Researcher: The target is a circadian clock-controlled protein from Chironomini: MERCKVHDETCILRVANDVLWNSYEGNSSFGLSSIDPFNADEMKVVQDVGIVEIEAVIKNFSISGFSKGKFLMFRGFKENLLQIRLKTEAGIFKGPYKVKGKVLLIPVTGEGTTLTTFHNLDLIMKLPLTNYTRDNKTFLKIVNPKMTFELSGGETHLSHLSSFANQFINWSFDIVINAVKDAVSVPLVQIFAVKINEVFDQIPYEEMFIN

The starting design is a 73-residue minibinder: NEKIERFMNSNVESLDDMIEFYEFMIEFFEKLIKFLKKASKGENGELYKILAKKAEKTLKEPKKEYKELKKKQ

In silico complex, binder last:
Amino acid sequence: MERCKVHDETCILRVANDVLWNSYEGNSSFGLSSIDPFNADEMKVVQDVGIVEIEAVIKNFSISGFSKGKFLMFRGFKENLLQIRLKTEAGIFKGPYKVKGKVLLIPVTGEGTTLTTFHNLDLIMKLPLTNYTRDNKTFLKIVNPKMTFELSGGETHLSHLSSFANQFINWSFDIVINAVKDAVSVPLVQIFAVKINEVFDQIPYEEMFIN
Amino acid sequence: NEKIERFMNSNVESLDDMIEFYEFMIEFFEKLIKFLKKASKGENGELYKILAKKAEKTLKEPKKEYKELKKKQ
Repeated sequence: MERCKVHDETCILRVANDVLWNSYEGNSSFGLSSIDPFNADEMKVVQDVGIVEIEAVIKNFSISGFSKGKFLMFRGFKENLLQIRLKTEAGIFKGPYKVKGKVLLIPVTGEGTTLTTFHNLDLIMKLPLTNYTRDNKTFLKIVNPKMTFELSGGETHLSHLSSFANQFINWSFDIVINAVKDAVSVPLVQIFAVKINEVFDQIPYEEMFIN
Repeated sequence: NEKIERFMNSNVESLDDMIEFYEFMIEFFEKLIKFLKKASKGENGELYKILAKKAEKTLKEPKKEYKELKKKQ
């Protein structure tokens, strides 16, 4: 893998995209798990904003489509605030879920599997960095990650709902996704940060960059 | 709320079912838009303004589709 000077944003962005496109299935040499499909054991979503009151658990889920996208920003190692922007034209979120509550005053309590396609994802992560010492080497660690995202649209299928209910949810896709955006972003960016930290834990800072 | 429960528990079987569903959904969204605009003046007002805009945009295509379905009836 090419090594960059820590402030060389053009080099770092190129390397990041090379990893995205050529190592998206993972690389155990660097502690890199699969980027596409991105797999995770569990995410809990809790939203209580008037029109959306839900508690959901999504287990053994996957997100595909990242490898068909592109990093537009991958910078901030020198400033200890890593900022990453990823865009992809399409992707799929799928997995089993259990949900209770109401969306737009409509009861949605139940369990099933979802397949949700999304379009034109624009994802921005802000990842503060700290470090720690192990065996006289310095390692980076993401703490307090935050993200935002935008979608141009999408389609969802919830297997526990009728065809009418699913069509209602799909008409409401933009409303629902914008209402739950923060509740989804918080647990999801933590999961992303864990995966990135697995790479950072394998590569000492002194070995990650060149002078 | 009986209509909500019916639609949550049933599948499309006929053109008349589809037309009834569209009528319900259009009426629901119009009421939702009024609610969101009123709620936007209170706590979390910026979020509700965004959701009201999304709801207004959402309603355009179903209204067009409804008119087409009525022609087939």

Where do they meet?

Modeller: Three binder helices cover a largely hydrophobic site, including the target's Ile51, Leu104, Ile106 and a helical stretch bearing Phe164, Phe168, Trp171 and Ile175. All structures and effects here are predicted, not measured, and real binding may differ.

Researcher: With the starting design as the reference, what does swapping binder Leu36 to Phe do?

Modeller: Expected affinity is about the same. The ring keeps leucine's contact with target Ile51 and also reaches Ile175, to no evident benefit, so leucine stays.

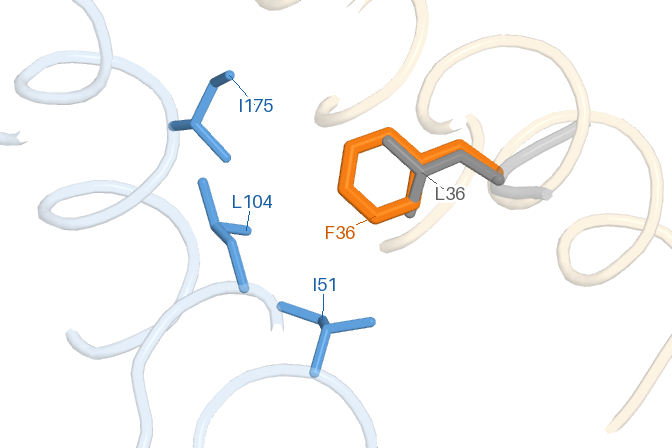
Leu36 to Phe, with the old side chain gray, the new one orange, and target Ile51, Leu104 and Ile175 blue. Dashes in these pictures mark polar contacts in a single prediction; the discussion ignores those that don't recur across predictions.

Researcher: And Asn9 to Val, Asn11 to Trp and Phe21 to Tyr?

Modeller: This variant is less likely to bind, by the model. In the reference, Asn9 grazes target Ser162, Asn11 hydrogen-bonds to Ser163, and Phe21 lies against Phe164, Gln167 and Phe168. The variant cannot be placed reliably, so its contacts are unknown.

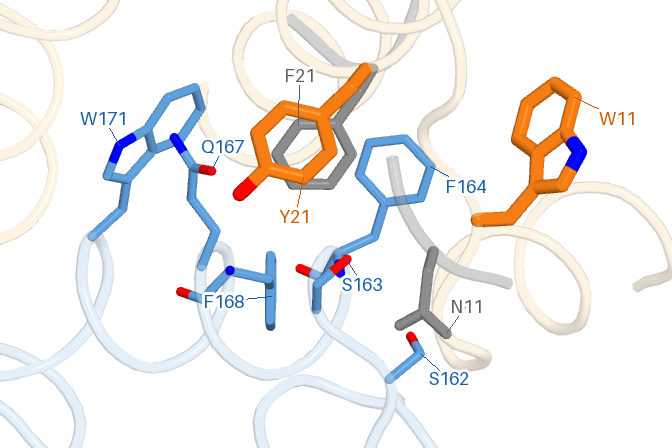
Phe21 to Tyr and Asn11 to Trp, overlaid on the reference, with target Ser162, Ser163, Phe164 and Phe168.

Researcher: What about Leu36 to Arg with Pro62 to Asp?

Modeller: They are expected to reduce affinity sharply. Charges replace nonpolar groups resting on target Ile51 and Trp171, respectively. Burying charge may be costly, but no dependable arrangement emerges to show this.

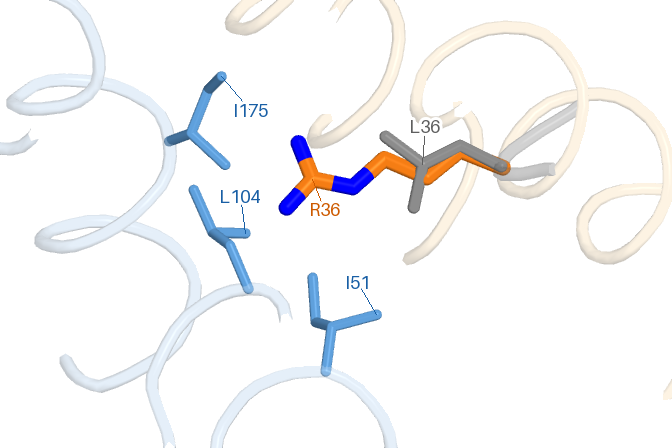
Leu36 to Arg, overlaid on the reference, with target Ile51, Leu104 and Ile175.

Researcher: Met8 to Leu, in the first helix?

Modeller: Predicted binding hardly changes. Both residues touch target Ile106 and Ala165 and make a backbone hydrogen bond to Ser162. Methionine stays.

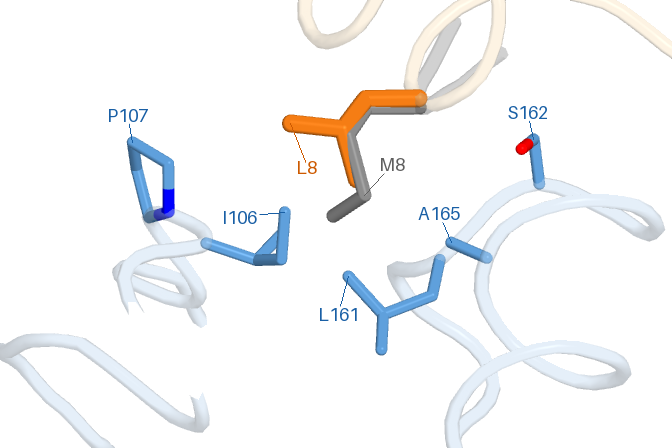
Met8 to Leu beside target Ile106, Ser162 and Ala165.

Researcher: Ile50 to Lys, in the third?

Modeller: Expected affinity stays level, and the swap is dropped. Isoleucine has no consistent target contact. Lysine hydrogen-bonds to target Asn178 but approaches the similarly charged Lys181, while binder Phe29 loses target Ile175. These effects may cancel.

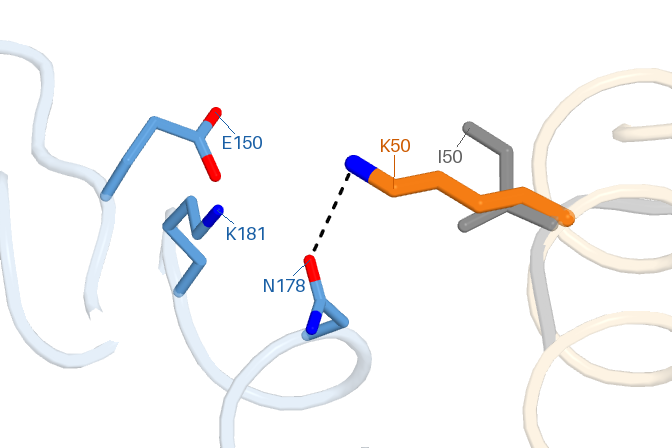
Ile50 to Lys near target Glu150, Asn178 and Lys181.

Researcher: How about Tyr22 to His, Leu51 to Gln and Lys54 to Leu?

Modeller: Together they are expected to enhance affinity, and this becomes the reference. His22 keeps tyrosine's contact with target Trp171. Binder Gln51 still touches target Ile51, gives up Ile175 and Ala179, and hydrogen-bonds to Asn178. Leu54 extends from target Asp174 to Ile175 and Asn178, perhaps taking over the hydrophobic role. Contacts shift elsewhere too, and no single swap can take the credit.

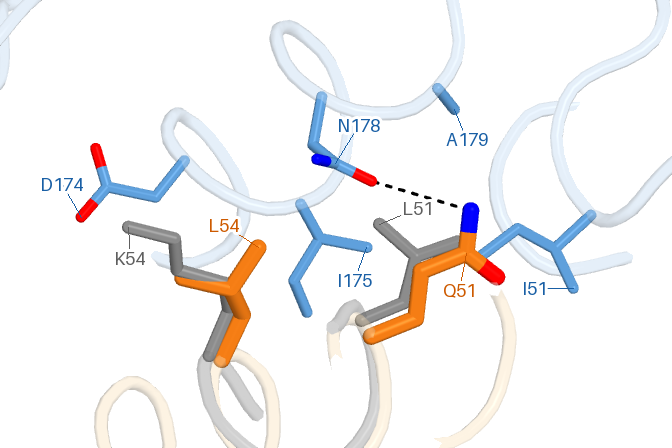
Leu51 to Gln and Lys54 to Leu, with target Ile51, Asp174, Ile175 and Asn178.

Researcher: Phe28 to His with Leu32 to Thr, in the second helix?

Modeller: By the model, this variant is more likely to bind, making it the new reference. His28 keeps target Ile106 and replaces packing against Leu104 with a hydrogen bond to its backbone, which phenylalanine's ring cannot form. Thr32 retains target Leu104 and adds Ile51. Binder Phe29, Phe35 and Leu47 gain contacts, although Gln51 loses its bond to target Asn178. The smaller pair may let the helices settle closer.

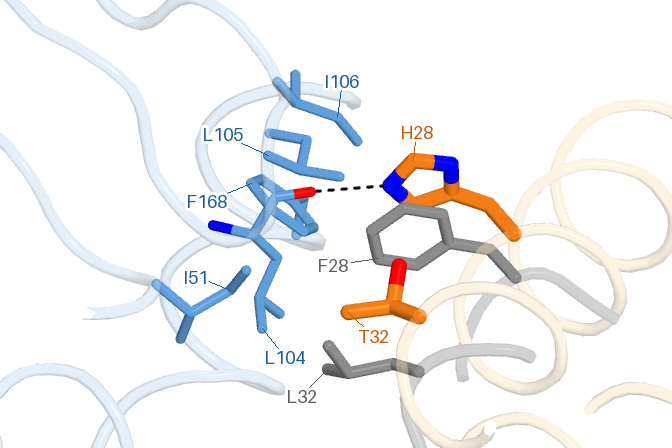
Phe28 to His and Leu32 to Thr, with target Ile51, Leu104 and Ile106.

Researcher: Leu36 to Val, Leu47 to Gln and Thr58 to Tyr?

Modeller: Binding is far less likely, by the model. Val36 still meets target Ile51, but binder Gln47 only skims target Val49, where leucine packed. Tyr58 trades target Trp171 and Ile175 for packing and a hydrogen bond with Asp174. Binder Ile4 and Phe35 also lose contacts, so diminished hydrophobic packing is a plausible cause.

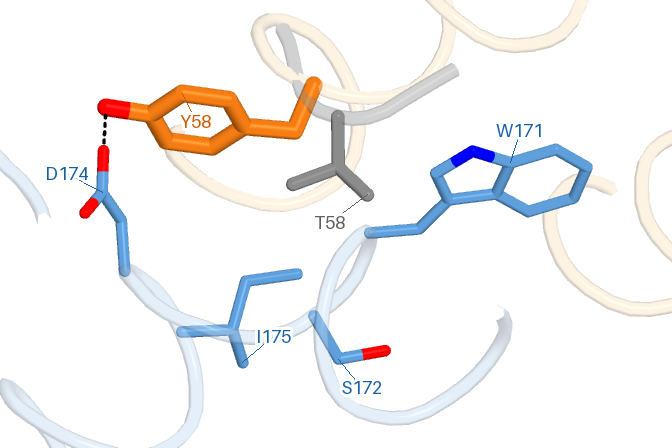
Thr58 to Tyr near target Trp171, Asp174 and Ile175.

Researcher: Asn11 to Asp, in the loop after the first helix?

Modeller: It makes little difference to predicted affinity. Aspartate keeps the hydrogen bond to target Ser163's backbone and adds one to its side chain, while binder Thr32 loses target Leu104. Asparagine stays.

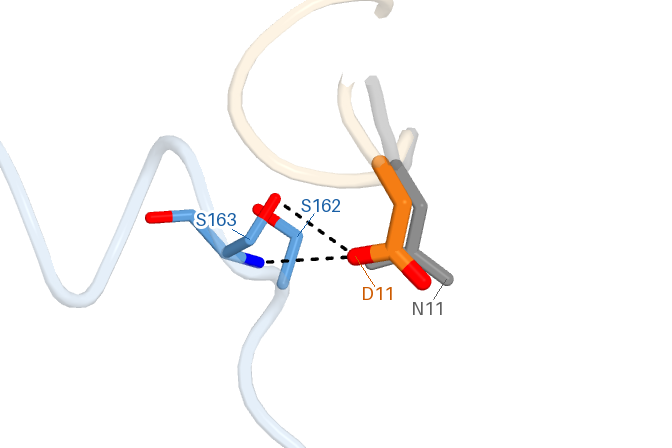
Asn11 to Asp beside target Ser162 and Ser163.

Researcher: Pro62 to Ile?

Modeller: This swap is expected to enhance affinity and joins the reference. Both residues lie against target Trp171, but binder Thr58 now hydrogen-bonds to that tryptophan's backbone. Replacing proline may relax the third helix while keeping the contact nonpolar.

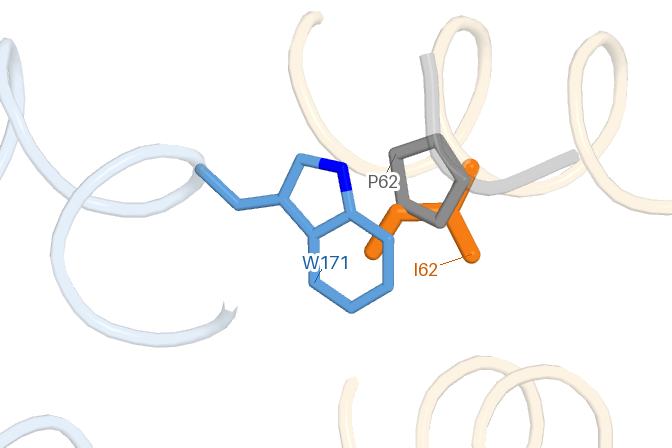
Pro62 to Ile beside target Trp171.

Researcher: His22 to Leu?

Modeller: That variant is much less likely to bind, by the model. Leucine still touches target Trp171, and binder Asn11 even gains a hydrogen bond to target Ser163, so the contacts don't explain it. A ring, as in histidine or tyrosine, may suit the tryptophan better.

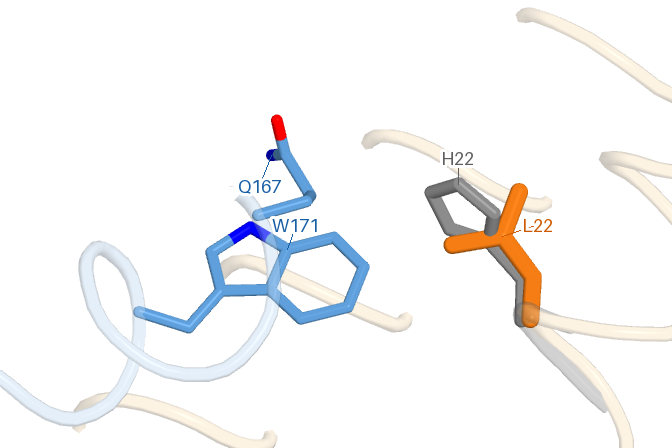
His22 to Leu near target Gln167 and Trp171.

Researcher: Ser14 to Asp?

Modeller: Predicted binding is essentially unchanged. Neither residue makes lasting contact with the target from this loop, and serine stays.

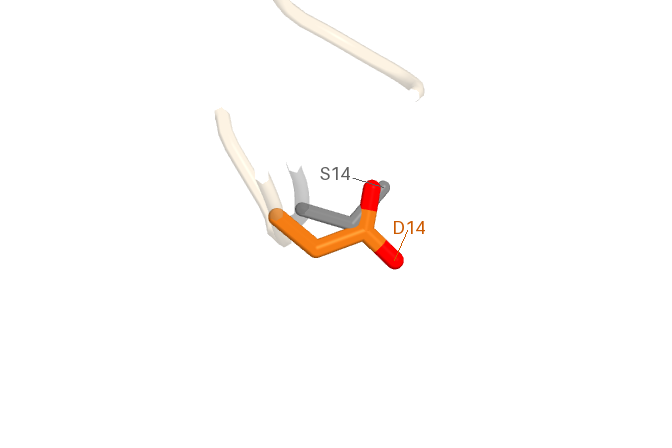
Ser14 to Asp, with no target residue near enough to draw.

Researcher: What of Phe21 to Ile with Met25 to Tyr?

Modeller: The pair is expected to reduce affinity greatly. Ile21 keeps target Phe164 but loses Gln167 and Trp171. Tyr25 keeps target Phe168 and Trp171 but exchanges Ile106 for Phe164. Binder Met8 also loses Ile106, and Ser10 and Asn11 lose their hydrogen bonds to target Ser162 and Ser163. Reshaping the centre seems to disturb the neighbouring loop.

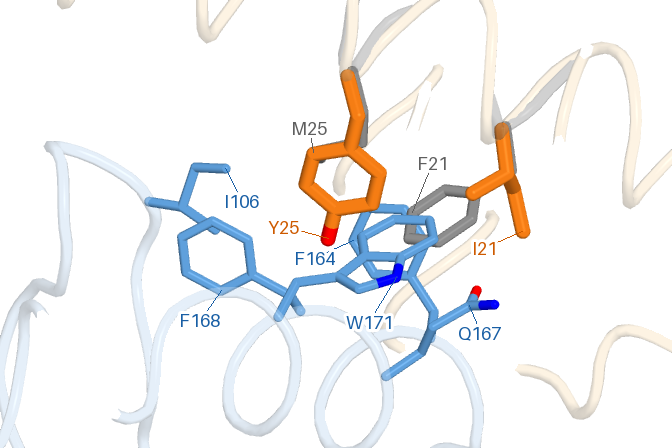
Phe21 to Ile and Met25 to Tyr, with target Ile106, Phe164, Gln167, Phe168 and Trp171.

Researcher: Ile4 to Phe, Val12 to Ile and Phe35 to Asp?

Modeller: By the model, these make binding less likely. Phe4 adds target Pro107 to Ile106, and Ile12 preserves valine's contacts with Ser163 and Phe164. However, Asp35 gives up target Ile51, as does binder Thr32, and binder Glu65 no longer rests against target Trp171. Uncovering Ile51 may be the cost, though no swap is isolated.

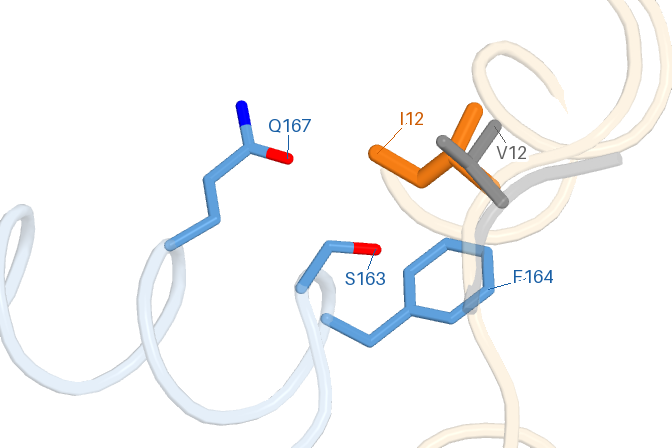
Val12 to Ile near target Ser163, Phe164 and Gln167.

Researcher: Met8 to Leu with Met18 to Glu?

Modeller: Expected affinity barely moves, so neither is kept. Leu8 reproduces methionine's contacts, and position 18 stays peripheral, brushing target Phe164 and now Gln167. Binder Phe7 loses its hydrogen bond to target Ser162, and Met25 its contact with Ile106, without evident cost.

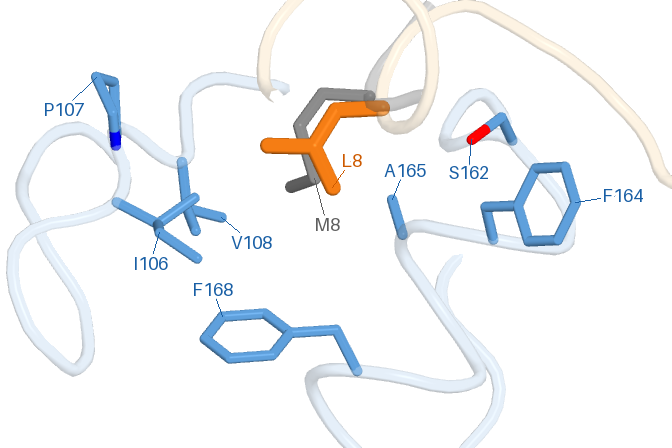
Met8 to Leu among target Ile106, Ser162, Ala165 and Phe168.

Researcher: Which design is best overall?

Modeller: The one carrying Tyr22 to His, Phe28 to His, Leu32 to Thr, Leu51 to Gln, Lys54 to Leu and Pro62 to Ile. By the model, it is far more likely to bind than the starting design, and its interface is confidently predicted.

Its sequence is: NEKIERFMNSNVESLDDMIEFHEFMIEHFEKTIKFLKKASKGENGELYKIQAKLAEKTLKEIKKEYKELKKKQ

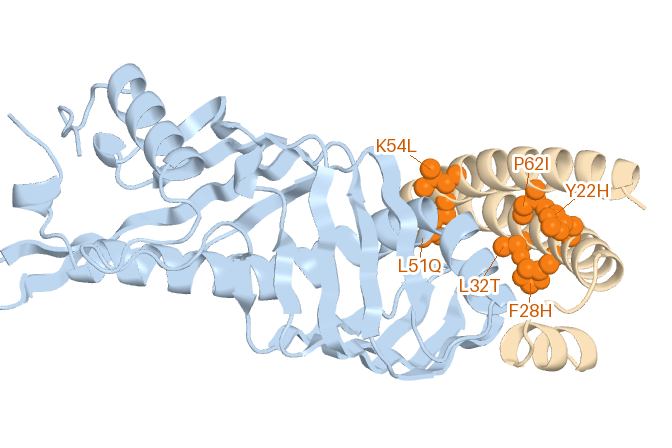
The final complex, with the target pale blue, the binder pale orange and changed side chains as orange spheres.

Researcher: So what does this target want from a binder?

Modeller: The predictions favor a hydrophobic centre, with binder Phe21, Met25 and Phe29 covering target Phe164, Phe168 and Trp171. Around that tryptophan, they prefer histidine to leucine at binder position 22 and isoleucine to proline at 62, with Thr58 bonding to its backbone. Methionine or leucine serves at position 8, against target Ile106, while the following loop hydrogen-bonds to target Ser162 and Ser163.

Favored as parts of combinations are binder His28 bonding to target Leu104, Thr32 and Gln51 beside target Ile51, and nonpolar Leu54 against target Ile175. The predictions disfavor combinations that put charge at binder positions 35, 36 or 62, replace Phe21, or bring bulky tyrosine to 25 or 58. An added hydrogen bond alone does not ensure better predicted affinity.